The target was bacterial 3-methyl-2-oxobutanoate hydroxymethyltransferase.

Target sequence: MVRFGFIWQNSTMMQERTTPDSIRERKGKKPPLTLLPAYDATFARLLDQAGIDIILVGDTLGQFVQGHDNPLPVTVDDVVYHLRAVNRVTRSALVAGDMPFLSFQTSQEAALRNAGRLIKEGGARAVKIEGGAAFAETVAAMTRAGIPASGISECNPSPHC

Starting minibinder sequence: MLIVEVEADTADPEELELIAIKEFKRAAENSDMTEPMDAEVRARGKGGLELTHRFPGDEVIRQ

A model of the two together, with the target as the first chain:
Amino acid sequence: MVRFGFIWQNSTMMQERTTPDSIRERKGKKPPLTLLPAYDATFARLLDQAGIDIILVGDTLGQFVQGHDNPLPVTVDDVVYHLRAVNRVTRSALVAGDMPFLSFQTSQEAALRNAGRLIKEGGARAVKIEGGAAFAETVAAMTRAGIPASGISECNPSPHC
Amino acid sequence: MLIVEVEADTADPEELELIAIKEFKRAAENSDMTEPMDAEVRARGKGGLELTHRFPGDEVIRQ
């Protein structure tokens, strides 16, 4: 029946997901990629419906959800929890997780294990690392392991930052 | 700071919020923004319906 074929085909074609590869292909091109944070299913669903490209579960959940003055107390468990909530409702956007303070700085092995938790337990499709060039080798190790990772290009490690 | 102001013909809070996010997306895509910056979305609907979202710059921008 033509109606069944149409519905099946539309469902398949209209459910494209943003992937790490599609993000890399679009980087530097127009229109620019859009990224907004979310910590719960309600807001994540709205961002996804609006066509936001990347939904970030940021360590700022410490301030905006947990009532802390800064993100330092946020744990890997916290990020995993919020990643699970966001991923349940996200159909199109790429969901990325922020690696919290001290989850990637202590050793490369710890960074890979913690990033692995965000991926395997939280369902993140990418991780975000702050810290600039000082952690370039850690980002490279994640990429070699098949973990899509991005660092924020921040101030150089010199004193002017 | 990127400020996006929206008026929409709706009394439904969820619909106003979706419209507001879509308009933010359009503004960000049409901007020459190359660095993260704080952003604020202010939206008004019918019947006094209002919403405001503020996003810290390190969690707002593309790339």

All structures and binding outcomes described here were predicted by computation, and none was measured.

## Mutant 1

Glu14Pro/Glu59Asp was judged neutral for predicted binding, so the starting design remained the reference. In the binder's helix, proline nearly lost the contact that Glu14 had made with target Leu46. In the fourth strand, the shorter aspartate kept the packing against target Pro37 and the hydrogen bond to Thr60. It gave up packing against target Leu56 and Thr60 but also withdrew from the target's acidic Asp59 and Asp98, which may have compensated.

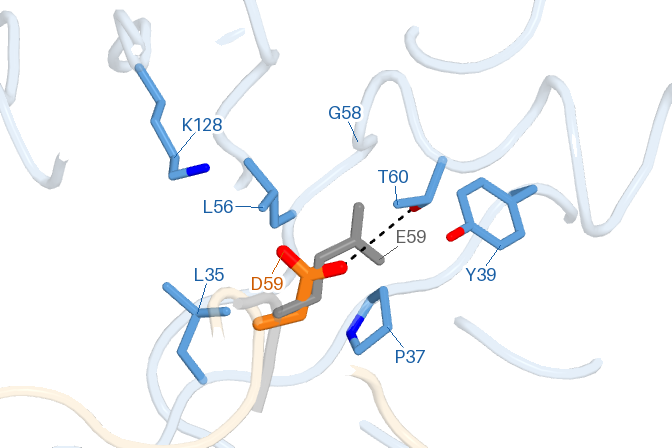
Glu59Asp is shown with the old side chain in gray, the new one in orange, and target residues, including Pro37, Leu56 and Thr60, in blue. Dashes in these pictures mark polar contacts in a single prediction; only those that persist from model to model count as bonds in the text.

## Mutant 2

According to the prediction, Leu18Thr/Arg62Glu made the binder far worse at holding the target. Helical Leu18 had rested against target Gln49 and Ala50, while Arg62, in the binder's tail, had grazed target Pro32, Leu33 and Leu35. The mutant could not be placed reliably on the target, so neither the smaller side chain nor the charge reversal could be singled out.

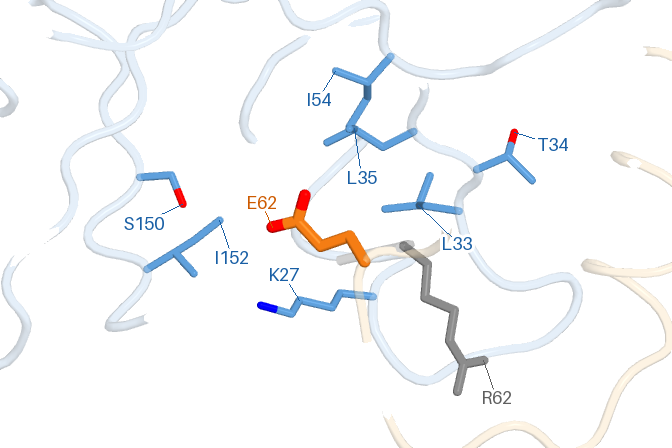
Arg62Glu is shown near target Lys27, Leu33, Thr34 and Leu35.

## Mutant 3

Relative to the reference, Glu14Asp seemed to leave modelled complex formation unaffected. The shorter acid hardly reached target Leu46, which gained a contact with binder Leu18 instead. Close packing from position 14 appeared dispensable.

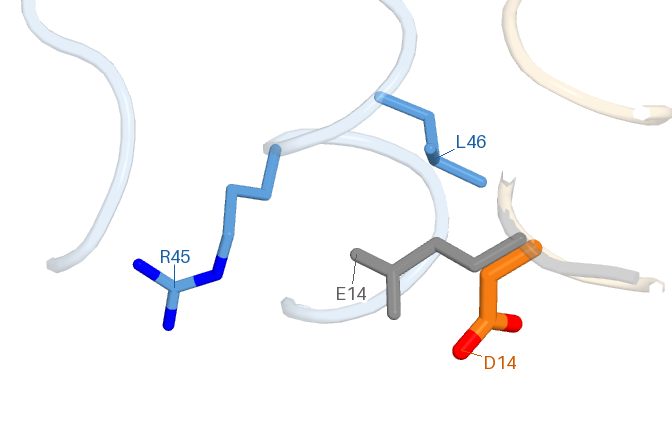
Glu14Asp is shown beside target Arg45 and Leu46.

## Mutant 4

The Lys22Arg/Ile61Val mutant was predicted to be about as effective a binder as the reference. The helical arginine kept the lysine's contact with target Ala50 and added a hydrogen bond to the Gln49 backbone. In the fourth strand, valine settled against target Leu35, which isoleucine had only brushed. The added contacts brought no evident benefit.

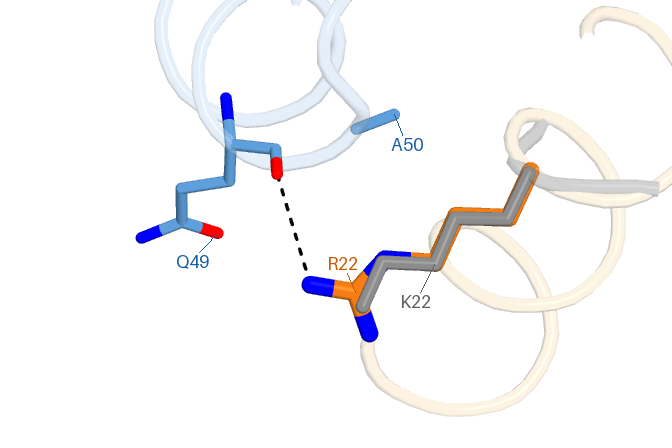
Lys22Arg is shown with target Gln49 and Ala50.

## Mutant 5

The Glu17Met/Ala28Leu change helped predicted binding greatly, and this mutant became the reference. Both replacements lay in the helix. Glu17 had held a charged side chain against target Leu46, whereas methionine, flexible and nonpolar, covered both Leu46 and Phe43. Leu28 packed against target Thr34, which alanine had scarcely reached.

Nearby, binder Glu29 moved from target Pro31 to Pro32 and away from the like charge of Asp53, while binder Leu18 and Pro56 gained contacts with target Leu46 and Pro37, respectively. Better burial of nonpolar surface probably contributed, although the credit could not be divided between the replacements.

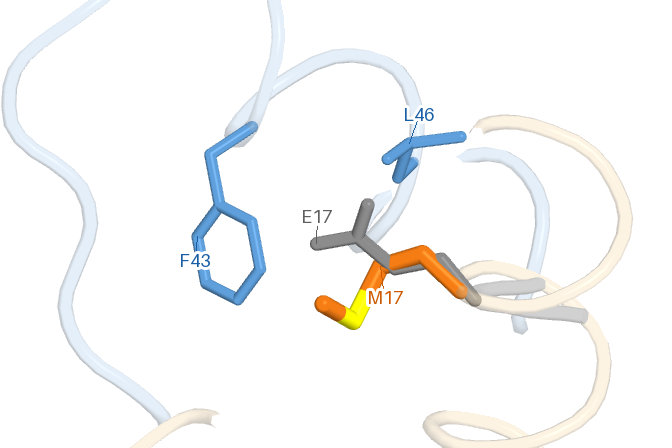
Glu17Met is shown with target Phe43 and Leu46.

## Mutant 6

With Leu18Phe/Phe55Trp, binding was expected to decrease, and the pair was not kept. Helical position 18 still met target Leu46, Gln49 and Ala50, and position 55, in the third strand, still met target Leu36, Pro37 and Phe43. The larger side chains found the same partners, so the contacts did not explain the loss.

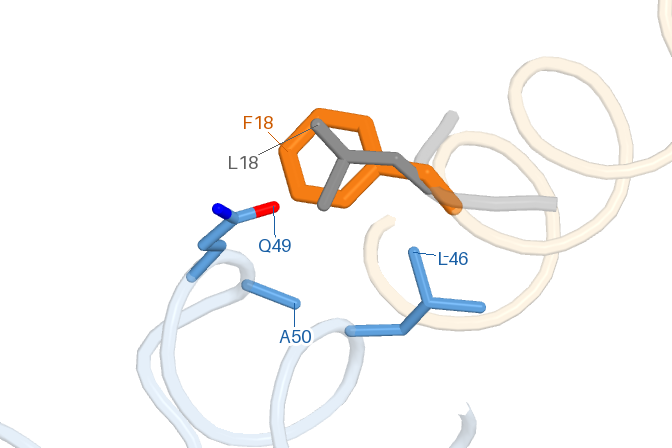
Leu18Phe is shown beside target Leu46, Gln49 and Ala50.

## Mutant 7

For Glu35Asn/Pro36Tyr, the computed verdict was neutral. Neither of these binder loop positions held a steady contact with the target before or after replacement. A salt bridge appeared between binder Glu14 and target Arg45, without apparent advantage.

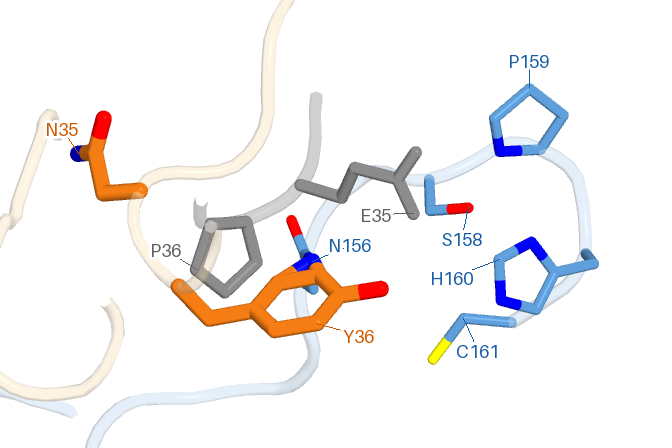
Glu35Asn/Pro36Tyr is shown with target Asn156, Ser158, Pro159, His160 and Cys161.

## Mutant 8

Leu28Ile/His53Tyr left the binder with a much poorer predicted hold on the target. The helical isoleucine still touched target Thr34, and the third-strand tyrosine, like histidine, lay against target Phe43. Elsewhere, binder Glu59 and Val60 lost their packing against target Leu56 and Leu36, respectively, although binder Glu14 gained a salt bridge to target Arg45 and binder Glu29 a contact with target Pro31. A β-branched residue in the helix or a larger ring on the strand might have disturbed the fit, but neither was tested alone.

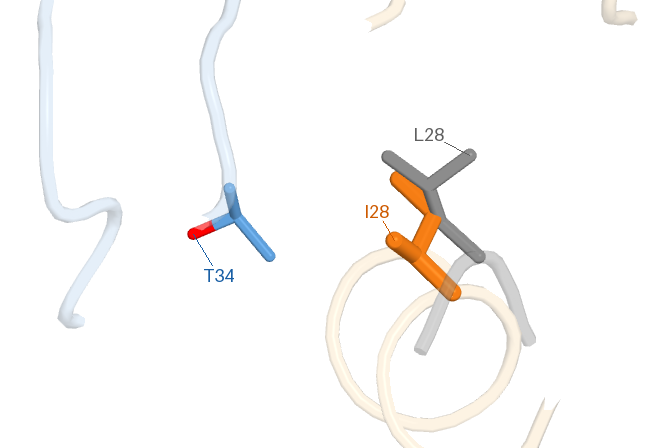
Leu28Ile is shown beside target Thr34.

## Mutant 9

Phe24Leu/Gln63Leu appeared to favor complex formation in the prediction, and both replacements entered the reference. In the helix, leucine preserved the contact with target Leu36 using less bulk, while binder Phe55 shifted from target Phe43 to Leu47. At the binder's C terminus, Leu63 retained the backbone hydrogen bond to target Leu33 and added packing against that residue. Pairing two aliphatic side chains was a plausible source of the gain, as was the repacking near the helix.

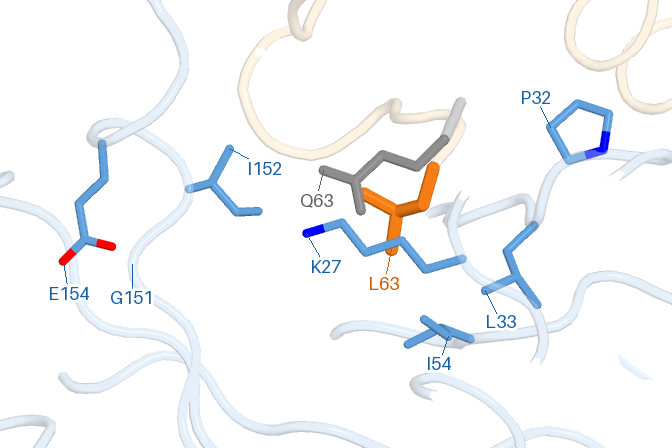
Gln63Leu is shown among target residues including Pro32, Leu33 and Ile54.

## Mutant 10

The Asp58Ala mutant was predicted to be a stronger binder and became the reference. The aspartate, in the fourth strand, had lain near target Asp59 and Glu130, whereas alanine made only glancing contact with target Leu35 and Leu36. Relief of charge repulsion was therefore the likely benefit of this single replacement.

The pose also shifted. Binder Glu59 exchanged its contacts with target Pro37, Tyr39 and Leu56 for a backbone hydrogen bond to Leu35, of the kind that pairs strands. Binder Leu28 reached target Leu36, and binder Phe55 regained target Phe43.

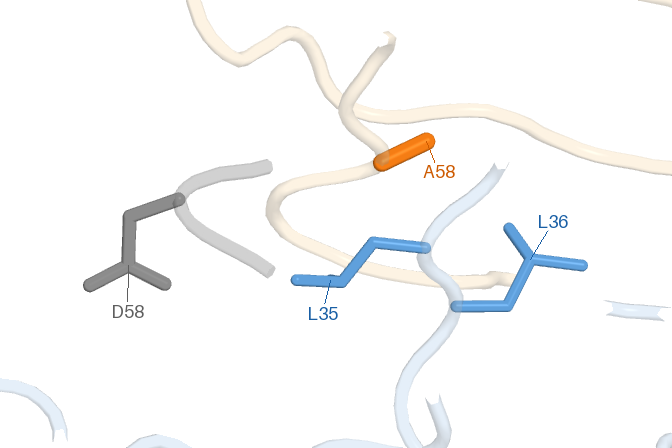
Asp58Ala is shown with target Leu35 and Leu36, the old binder laid onto the new pose.

## Mutant 11

The Leu2His/Asp32Ile change was neutral for modelled binding. The pose moved, but neither position 2, in the binder's first strand, nor position 32, in a loop, engaged the target steadily in either form. That probably explained why their polarity mattered little.

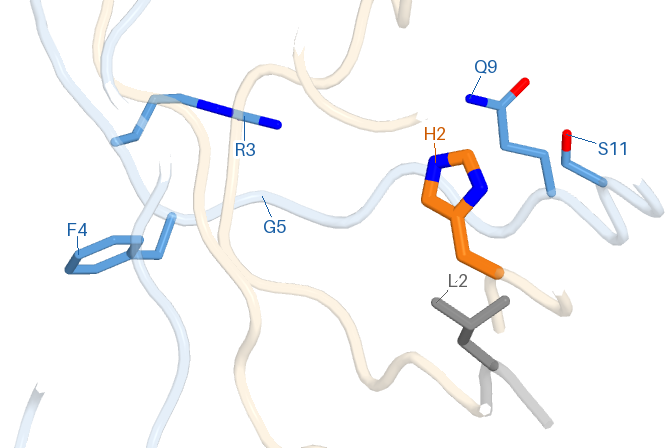
Leu2His is shown with target Arg3, Phe4, Gly5, Gln9 and Ser11.

## Mutant 12

With Glu5Lys/Leu18Glu, binding was expected to stay level with the reference. The first-strand lysine skimmed target Phe6 and Ile7, where glutamate had made no steady contact. Glu18 kept the leucine's contacts with target Gln49 and Ala50 but lost Leu46. Binder Lys25 gained a hydrogen bond to the backbone of target Gly51 and a salt bridge with Asp53, possibly offsetting that loss.

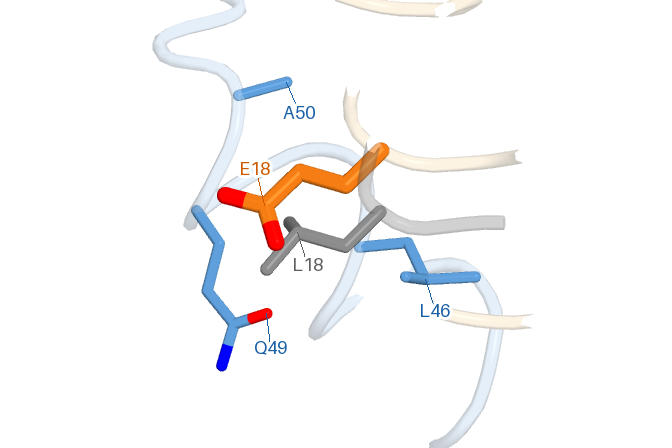
Leu18Glu is shown beside target Leu46, Gln49 and Ala50.

## Mutant 13

Phe55Tyr was assessed as neither a gain nor a loss in predicted binding. The third-strand ring stayed against target Leu36, Pro37 and Leu47, although it parted from Phe43. This nonpolar site seemed to accommodate a hydroxyl group without rewarding it.

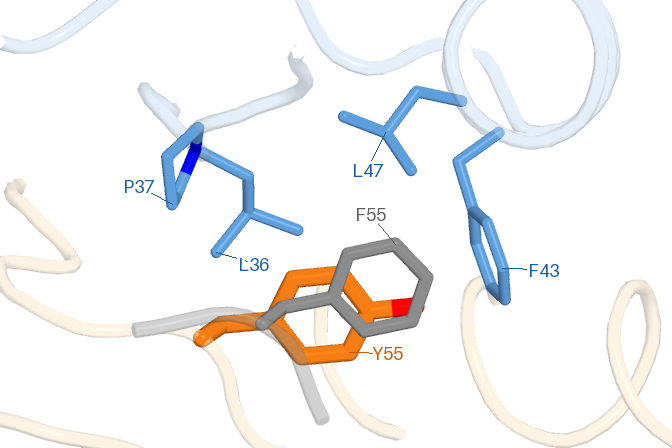
Phe55Tyr is shown with target Leu36, Pro37, Phe43 and Leu47.

## Mutant 14

By the prediction, His53Arg made the binder no better or worse at holding the target. Arginine lay against target Phe43 as histidine had, suggesting that a long, flexible side chain could supply this third-strand contact equally well.

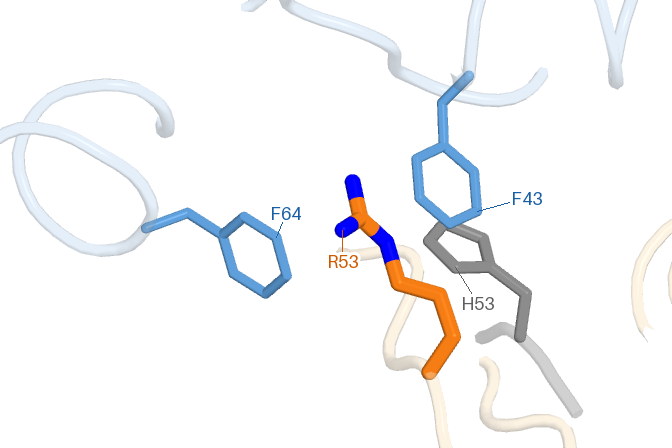
His53Arg is shown near target Phe43 and Phe64.

## Mutant 15

Glu14Tyr/Lys22Asn seemed to have little effect on computed complex formation. Glu14 had only brushed target Thr42 and Leu46; in a shifted pose, tyrosine packed against target Leu46 and Gln49 and hydrogen bonded to the latter. Farther along the helix, asparagine kept the lysine's contact with target Ala50. Added contact at position 14 thus appeared to matter as little as its earlier loss.

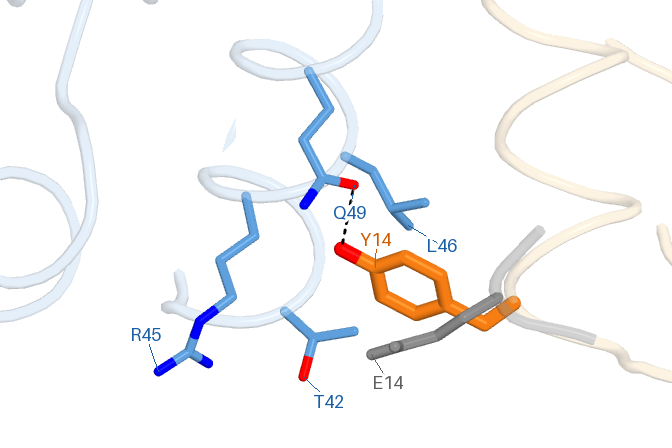
Glu14Tyr is shown with target Thr42, Arg45, Leu46 and Gln49.

## Mutant 16

The Glu5Val/Met17Leu mutant matched the reference in predicted binding. Binder position 5 had no steady partner in either form. Leucine covered target Phe43 and Leu46 as methionine had, although the pose moved and binder Ile21 lost touch with target Leu46. Nonpolar character seemed more important at position 17 than exact shape.

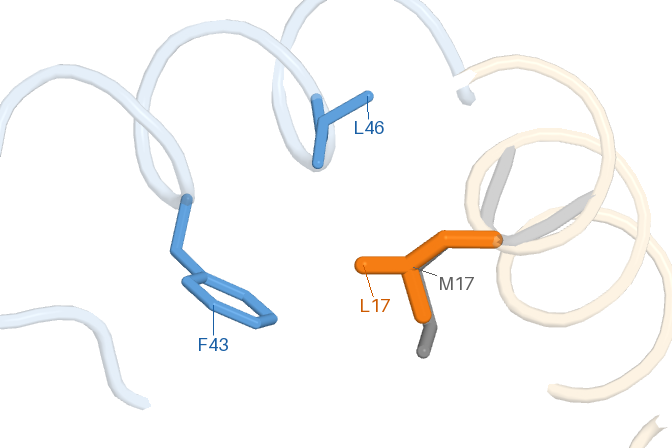
Met17Leu is shown with target Phe43 and Leu46, the old binder superimposed on the new pose.

## Mutant 17

The Ala27Tyr replacement neither helped nor hurt predicted binding. Neither side chain made lasting contact with the target from this helical position. As the pose shifted, binder Leu28 left target Leu36 and binder Glu29 approached the like charge of target Asp53, at no evident cost.

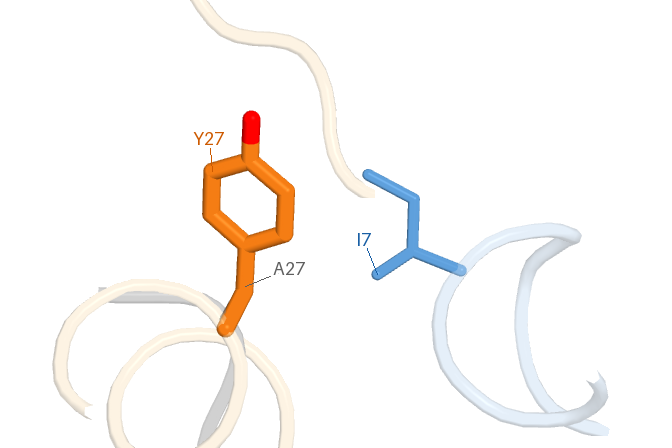
Ala27Tyr is shown with target Ile7, the old binder laid onto the new pose.

## Mutant 18

For Met17Trp/Leu18Tyr, binding was expected to remain about that of the reference. In a shifted pose, tryptophan still covered target Phe43 and Leu46, consistent with a patch that accepted nonpolar groups of different sizes. Tyrosine kept target Gln49 and Ala50 but lost Leu46, and binder Glu29 again neared target Asp53.

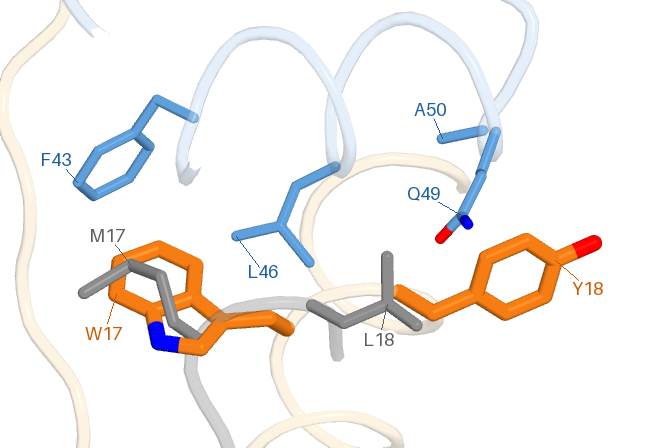
Met17Trp/Leu18Tyr is shown with target Phe43, Leu46, Gln49 and Ala50.

## The resulting interface

The best design was mutant 10, which carried Glu17Met/Phe24Leu/Ala28Leu/Asp58Ala/Gln63Leu. It was predicted to bind far better than the starting design, and its interface was modelled with confidence.

Final sequence: MLIVEVEADTADPEELMLIAIKELKRALENSDMTEPMDAEVRARGKGGLELTHRFPGAEVIRL

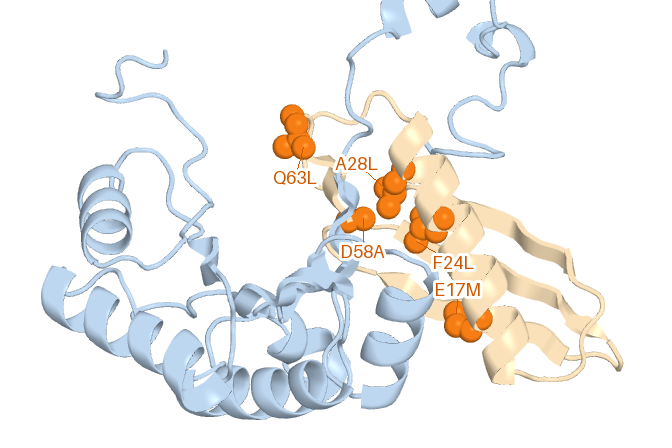
The final complex is shown with the target in pale blue, the binder in pale orange, and side chains that differ from the start as orange spheres.

The predictions favored a largely nonpolar helical face. Binder position 17 suited methionine, leucine or tryptophan over target Phe43 and Leu46, while binder Ile21, never varied, lay among target Leu46, Leu47, Ala50 and Ile52. Leucines at binder positions 24 and 28, each introduced alongside another replacement, covered target Leu36 and Thr34.

On the binder's sheet, the predictions accepted phenylalanine or tyrosine at position 55 and histidine or arginine at 53. Binder Glu59 and Ile61 formed backbone hydrogen bonds with target Leu35 and Leu33, and the glutamate also made a salt bridge with target Lys128. The binder's terminal leucine rested against target Lys30 and Leu33. The clearest single preference was for small, uncharged alanine over an acid at position 58, whereas positions 14 and 22 and those without steady target contacts tolerated the replacements tried.

Besides an acid at 58, the predictions disfavored Leu18Phe/Phe55Trp and, more strongly, Leu18Thr/Arg62Glu and Leu28Ile/His53Tyr. Because position 18 accepted glutamate and tyrosine in other mutants, tryptophan at 55 and charge reversal at 62 were the likelier features to avoid, although neither was isolated.